Q: The target is thioredoxin-like protein SkfH: METQKLNWPENLPWIYPSDQRSVPKGQHQLLYFWSVNCPHCEELTNHILQRVNELGIHLTCVHVPYTEEEKSADVVSEYAEEKNMTAPIVLDQNYEIVAKYKIQGLPSFCLFDQEGQLIDRKMGDTGWERILKRLEKHSIG

The starting nanobody, numbered sequentially, is: QLQLVESGGGLVQAGGSMRLSCAASRNFTNYLVGWHRQAPGKQRELVAKITFGQLDYADSVKGRFTISRDNTKNTVYLQMNSLKVEDTAVYYCAATDFDLDVTYWGQGTQVTVSS

Folding the sequences together gives this model.
Amino acid sequence: METQKLNWPENLPWIYPSDQRSVPKGQHQLLYFWSVNCPHCEELTNHILQRVNELGIHLTCVHVPYTEEEKSADVVSEYAEEKNMTAPIVLDQNYEIVAKYKIQGLPSFCLFDQEGQLIDRKMGDTGWERILKRLEKHSIG
Amino acid sequence: QLQLVESGGGLVQAGGSMRLSCAASRNFTNYLVGWHRQAPGKQRELVAKITFGQLDYADSVKGRFTISRDNTKNTVYLQMNSLKVEDTAVYYCAATDFDLDVTYWGQGTQVTVSS
């Protein structure tokens, strides 16, 4: 991986309060890469939201547009409100975040440890289940 | 399993235009999609790809070819303008499923550019 730390390109648009972008000390962090046009994302997103809350993982949703229309903050905000997406959403309108973490498909996931170091990256529809299996192994101990 | 079927190839005069289509057997919105080509005696090369909303082209086709996707029709297109004899090749549609780590290929469609 060409980068090891979570950090944000400057001046990115966000949906939901900025205080939710702060990571509490001692938490793992998950980036969930998705799109409003992603098939089956509603069910996947709901499962992710439930499980990260149960596991004490900080979630940030990274919206990656397939079309110019999907770059609209209003389009993404209306979708998020309709689907009850309560985690912070950052809009990767210029594909800076996907380039930084070498994401080439959706859905995708980047898992960071409590110090903000990238420790896992999974791409594809089963990527969340594979991240979850890794996290559950650490819980068995 | 994803099936890809190319169409639209054929014979065209240099300077002409042609549009290739690739129909997918199911929704492929989450796939990395692209067009490749293989000229006689040469290795297959990338022509164009779509990564999300990003479009990337081989230097040899920039400004002449345009890749696009219509997810409602499960179809990806390659619009080829200002065609040159060197564009003669079999053109292949490809889609990569990162979940299975596999690339699906169409059977190819022949494009022949005559001078």

A: Every structure and outcome here is a computed prediction, not a measurement.

Q: The binder's Gly53, in CDR2, makes backbone hydrogen bonds with target Pro65 and Tyr95. Would Gly53Phe be a gain or a loss for binding?

A: A predicted loss, with no reliable pose. The backbone probably sits too close to the target to fit a ring comfortably.

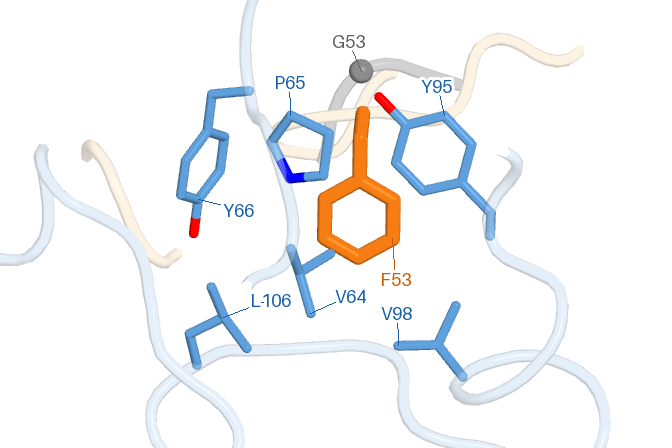
Gly53Phe overlaid on the earlier pose near target Pro65 and Tyr95, with the old residue gray, the new one orange and the target blue. Dashes in these pictures mark polar contacts in a single prediction; the description keeps to bonds found in a majority of the models.

Q: The binder's Phe52 nestles among target Val64, Tyr66, Tyr95, Val98 and Ile103 through Leu106. Does Phe52Trp damage the interface?

A: Yes, predicted binding suffers, and the placement becomes uncertain. The larger indole may overfill this mostly hydrophobic pocket.

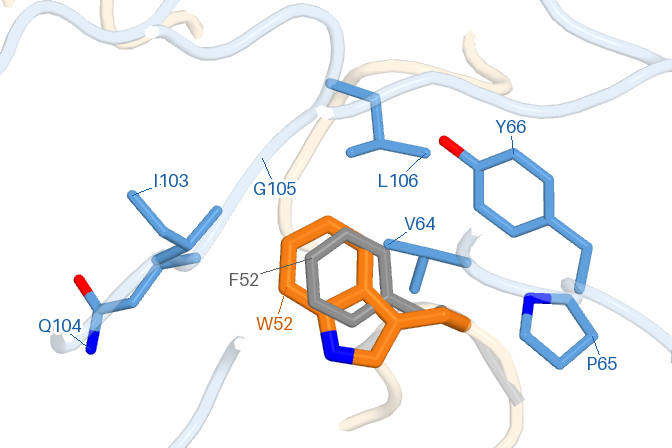
Phe52Trp among target Val64, Tyr66 and Leu106.

Q: In CDR3, Asp99 touches target Gly124, hydrogen-bonds to Asp125 and Thr126, and forms a salt bridge with Arg130. Should I prioritize Asp99Gly?

A: No particular reason; predicted binding is about the same, so the start remains the incumbent. Glycine only grazes the target. The binder shifts, bringing its Leu100 against target His40 and its Asn30 against target Pro39 and Tyr66, which may offset the lost bonds.

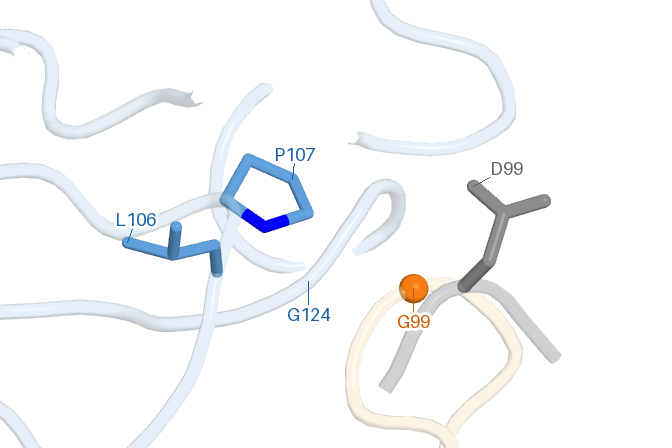
Asp99Gly near target Leu106, Pro107 and Gly124, with the old binder overlaid on the new pose.

Q: Asn30, in CDR1, rests against target Leu106 and hydrogen-bonds to its backbone. Is Asn30Tyr neutral?

A: Yes, neutral in the prediction, and not kept. In a shifted pose, tyrosine meets target Asn37, Pro39 and Tyr66. Its backbone bonds to Tyr66 while that of binder Thr29 lets go, apparently an even trade.

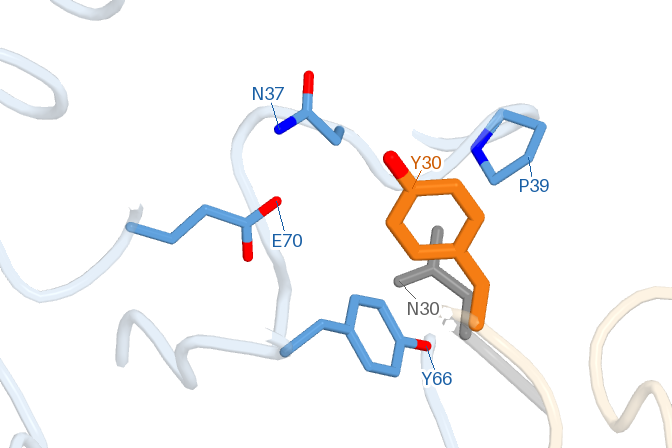
Asn30Tyr near target Asn37, Pro39 and Tyr66, with the old binder overlaid on the new pose.

Q: Would Phe52Gly, removing the binder's ring from the pocket around target Val64 and Leu106, be a gain or a loss?

A: A computed loss, without a dependable pose. Emptying the pocket probably sacrifices much of the hydrophobic packing.

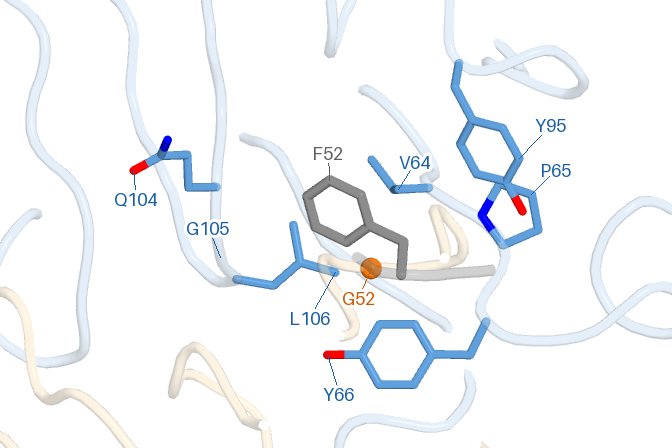
Phe52Gly among target Val64, Tyr95 and Leu106.

Q: Does Phe52Met, putting a flexible hydrophobic chain in place of that same ring, damage the interface?

A: Yes, binding is expected to suffer, and no convincing pose emerges. The pocket seems to need phenylalanine's shape as well as its hydrophobicity.

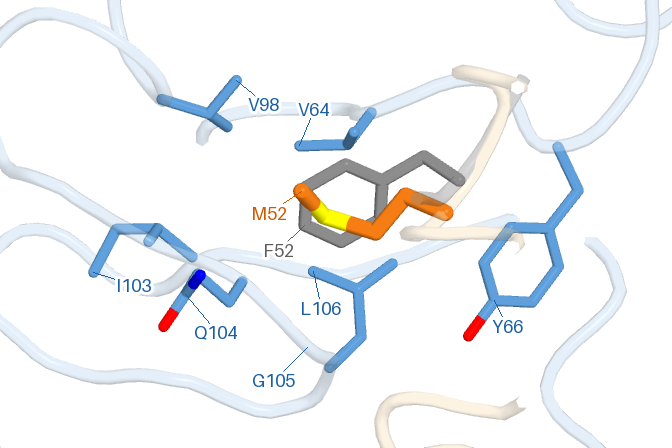
Phe52Met among target Val64, Val98 and Ile103.

Q: Should I prioritize Gly53Glu, adding a charge where the binder's backbone meets target Pro65 and Tyr95?

A: No, deprioritize it; predicted binding falls. The contacts are uncertain, but crowding or lost backbone freedom could explain both this and Gly53Phe.

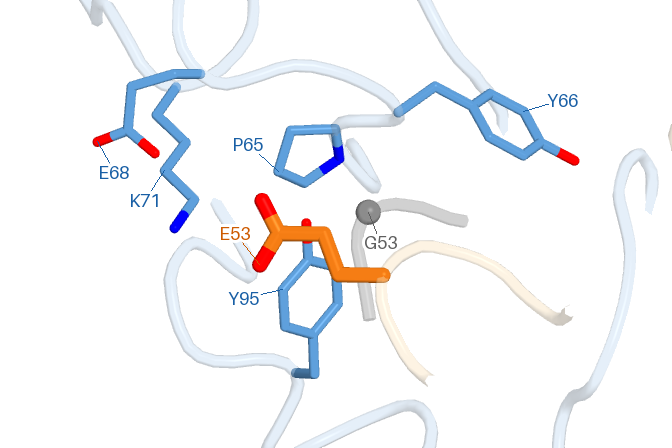
Gly53Glu near target Pro65, Glu68 and Tyr95.

Q: Asn30Val removes the binder amide at the position bonded to target Leu106. Is that neutral?

A: No, it is predicted to be beneficial, and this design becomes the incumbent. Val30 bonds backbone to backbone with target Leu106 and touches Gly124. Binder Thr29 trades its bond to target Tyr66 for bonds to Leu106, and binder Asn27 gains one to target Asp125. A compact, branched side chain may help CDR1 settle against the target's backbone.

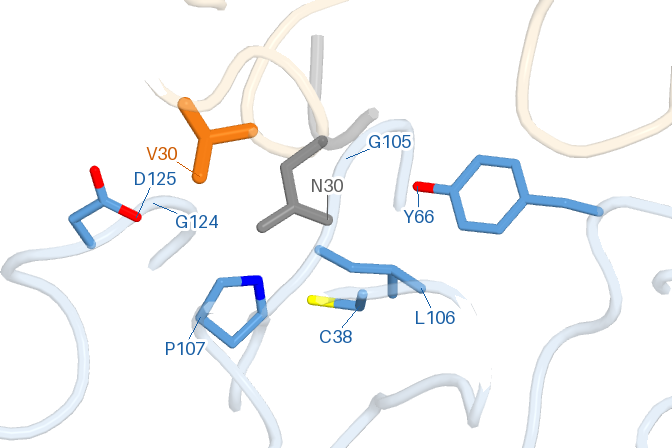
Asn30Val beside target Leu106 and Gly124.

Q: Gln54, in CDR2, lies against target Tyr95. Would Gln54Ile be a gain or a loss?

A: A predicted loss here. Isoleucine still touches Tyr95, but the binder shifts, its Asn27 and Thr29 lose their new bonds, and its Asp99 nears the like-charged target Asp125. The cost probably lies in that rearrangement.

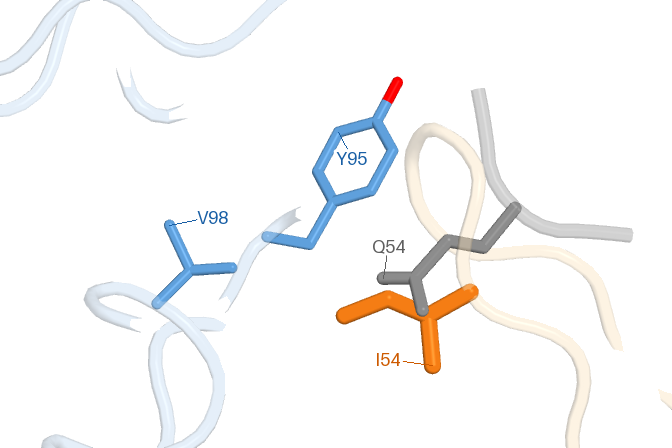
Gln54Ile beside target Tyr95 and Val98.

Q: The binder's Asn27 hydrogen-bonds to target Asp125. Does Asn27Asp damage the interface?

A: Yes, modelled binding suffers. The new aspartate contacts target His40 instead, possibly repelled by Asp125, and binder Gly53 loses its bond to target Pro65.

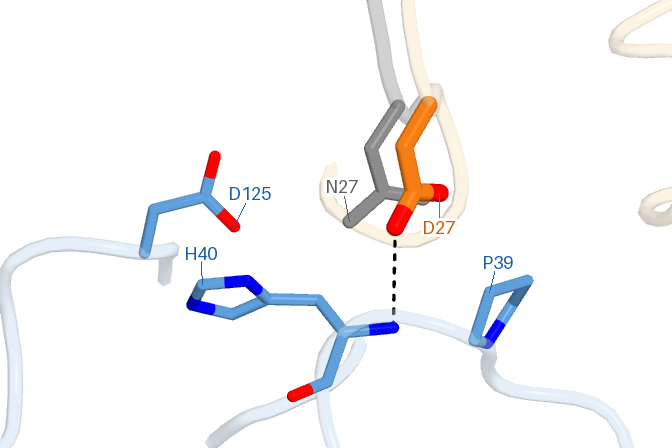
Asn27Asp with target Pro39, His40 and Asp125.

Q: In the incumbent, Asp99 bonds to the backbone of target Met123 and pairs with Arg130. Should I prioritize Asp99Asn?

A: No; predicted binding falls sharply, leaving no trustworthy pose. Losing the salt bridge is a plausible cause. Since glycine is tolerated in the starting design, reliance on this charge may depend on how the binder sits.

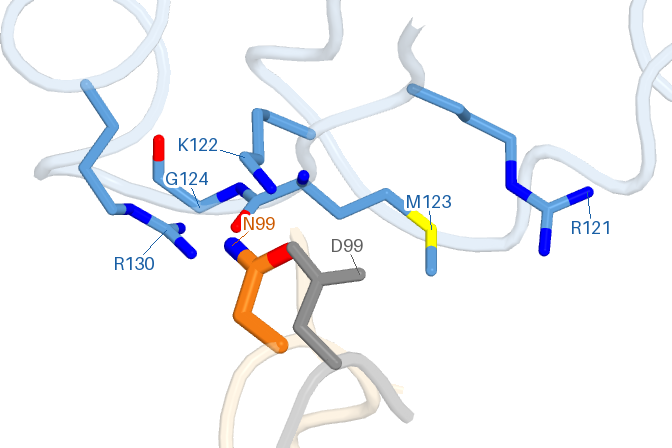
Asp99Asn overlaid on the earlier pose near target Met123 and Arg130.

Q: Phe98, in CDR3, leans on target Gln104. Is Phe98Leu neutral?

A: No, it is predicted to be detrimental. Leucine touches target Gln104 and Met123, but binder Asn27 and Gly53 lose their bonds to target Asp125 and Pro65, suggesting that the other loops are disturbed.

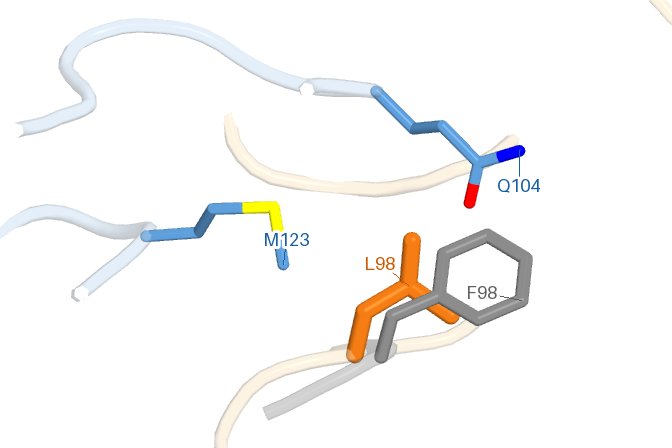
Phe98Leu beside target Gln104 and Met123.

Q: Thr29, in CDR1, touches target Tyr66 and bonds to Leu106 through both backbone and side chain. Would Thr29His be a gain or a loss?

A: A modelled loss. Histidine makes a backbone bond to target Tyr66 but gives up those to Leu106, and binder Asn71 loses its bond to target Asn37. Threonine's small, hydroxyl-bearing side chain probably fits the target's backbone better.

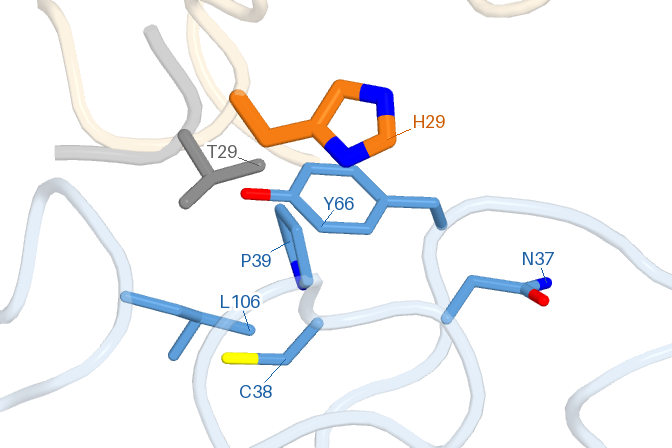
Thr29His near target Asn37, Tyr66 and Leu106.

Q: The incumbent's Gly53 retains its backbone bond with target Pro65. Does Gly53Leu damage the interface?

A: Yes, predicted binding suffers badly, and the binder cannot be placed with confidence. Again, there seems to be little room for a side chain.

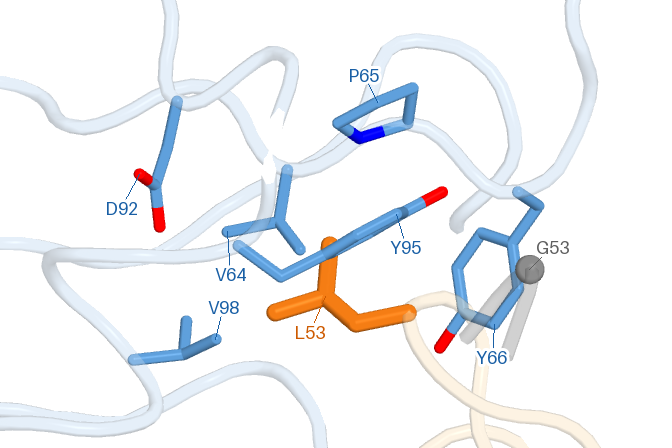
Gly53Leu overlaid on the earlier pose near target Pro65 and Tyr95.

Q: Should I prioritize Thr29Phe, exchanging the binder hydroxyl that bonds to target Leu106 for a ring?

A: No, computed binding falls. The ring spreads over target Asn37, Cys38, Pro39 and Tyr66, but binder positions 29 and 30 both lose their bonds to target Leu106. Broader packing apparently cannot replace them.

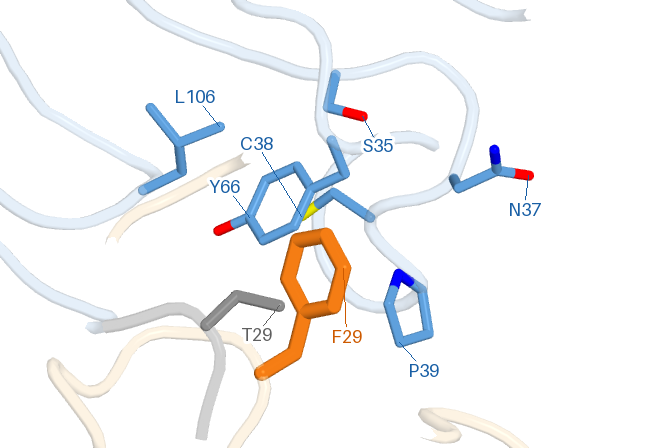
Thr29Phe near target Asn37, Cys38, Pro39 and Tyr66.

Q: Is Gly53Tyr neutral, at the binder's backbone contact with target Pro65?

A: No, it is expected to be detrimental. Tyrosine reaches target Val98 and Ala99, but the Pro65 bond goes. Binder Phe52 also leaves target Val98, and binder Val30 loses its bond to target Leu106. Making room for the ring seems to unseat other contacts.

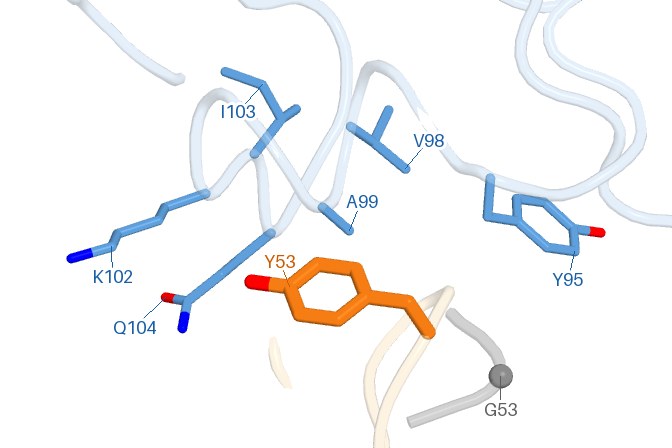
Gly53Tyr near target Val98 and Ala99, with the old binder overlaid on the new pose.

Q: Would Phe98Ile, where the binder's ring meets target Gln104, be a gain or a loss?

A: A predicted gain, and it joins Asn30Val in the incumbent. Isoleucine keeps the Gln104 contact, and framework Asn71 settles against target Asn37, although binder Asn27 loses its bond to target Asp125. These contacts do not clearly explain why isoleucine helps where leucine hurts.

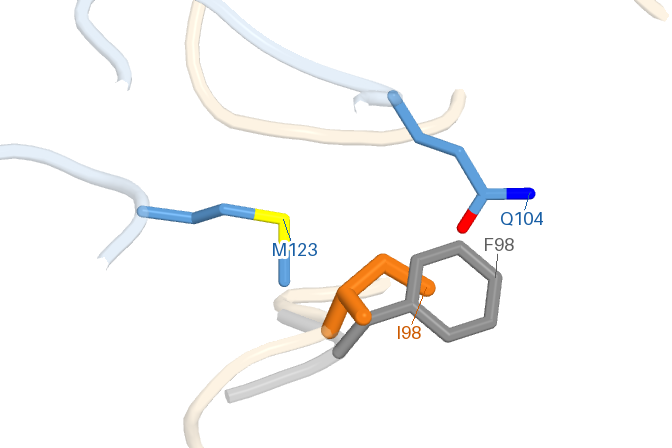
Phe98Ile beside target Gln104 and Met123.

Q: This incumbent's Gln54 still rests on target Tyr95. Should I prioritize Gln54Ile in this setting?

A: Yes, prioritize it; predicted binding rises, and the edit is kept. Isoleucine touches the same Tyr95, this time without a shift in pose. A hydrophobic side chain may suit that ring provided the rest of the binder stays seated.

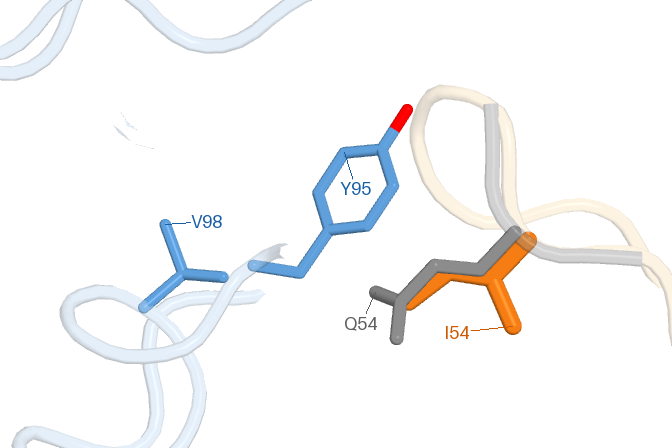
Gln54Ile with target Tyr95 and Val98.

Q: Which design is best overall?

A: Asn30Val + Gln54Ile + Phe98Ile ranks far above the start, with a moderately confident predicted interface: QLQLVESGGGLVQAGGSMRLSCAASRNFTVYLVGWHRQAPGKQRELVAKITFGILDYADSVKGRFTISRDNTKNTVYLQMNSLKVEDTAVYYCAATDIDLDVTYWGQGTQVTVSS

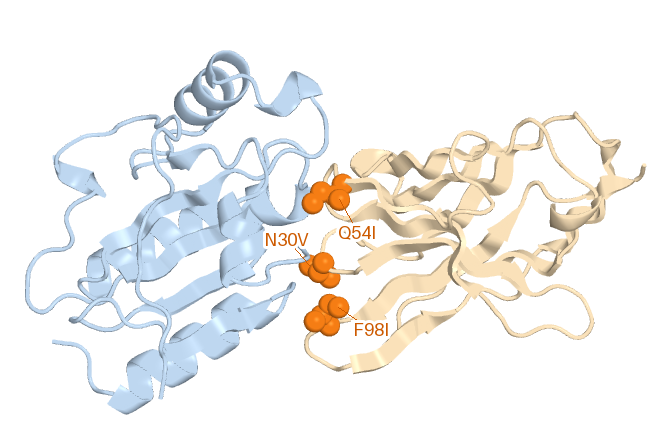
The final complex, with the target pale blue, the binder pale orange and the side chains of Asn30Val + Gln54Ile + Phe98Ile as orange spheres.

Q: What does this target want from a binder?

A: In CDR2, the predictions favor Phe52 filling the hydrophobic pocket, with Gly53 allowing a close backbone approach. In CDR1, they favor hydroxyl-bearing Thr29 and compact Val30, both bonded to the backbone of target Leu106. In CDR3, they favor branched Ile98 and, in this pose, a negative Asp99 facing target Arg130. Hydrophobic Ile54 against target Tyr95 helps when the binder carries Ile98, but hurts with Phe98.

They argue against replacing the binder's Phe52, adding a side chain at 53, placing rings at 29, an acid at 27 or leucine at 98, and neutralizing Asp99 once Val30 is present.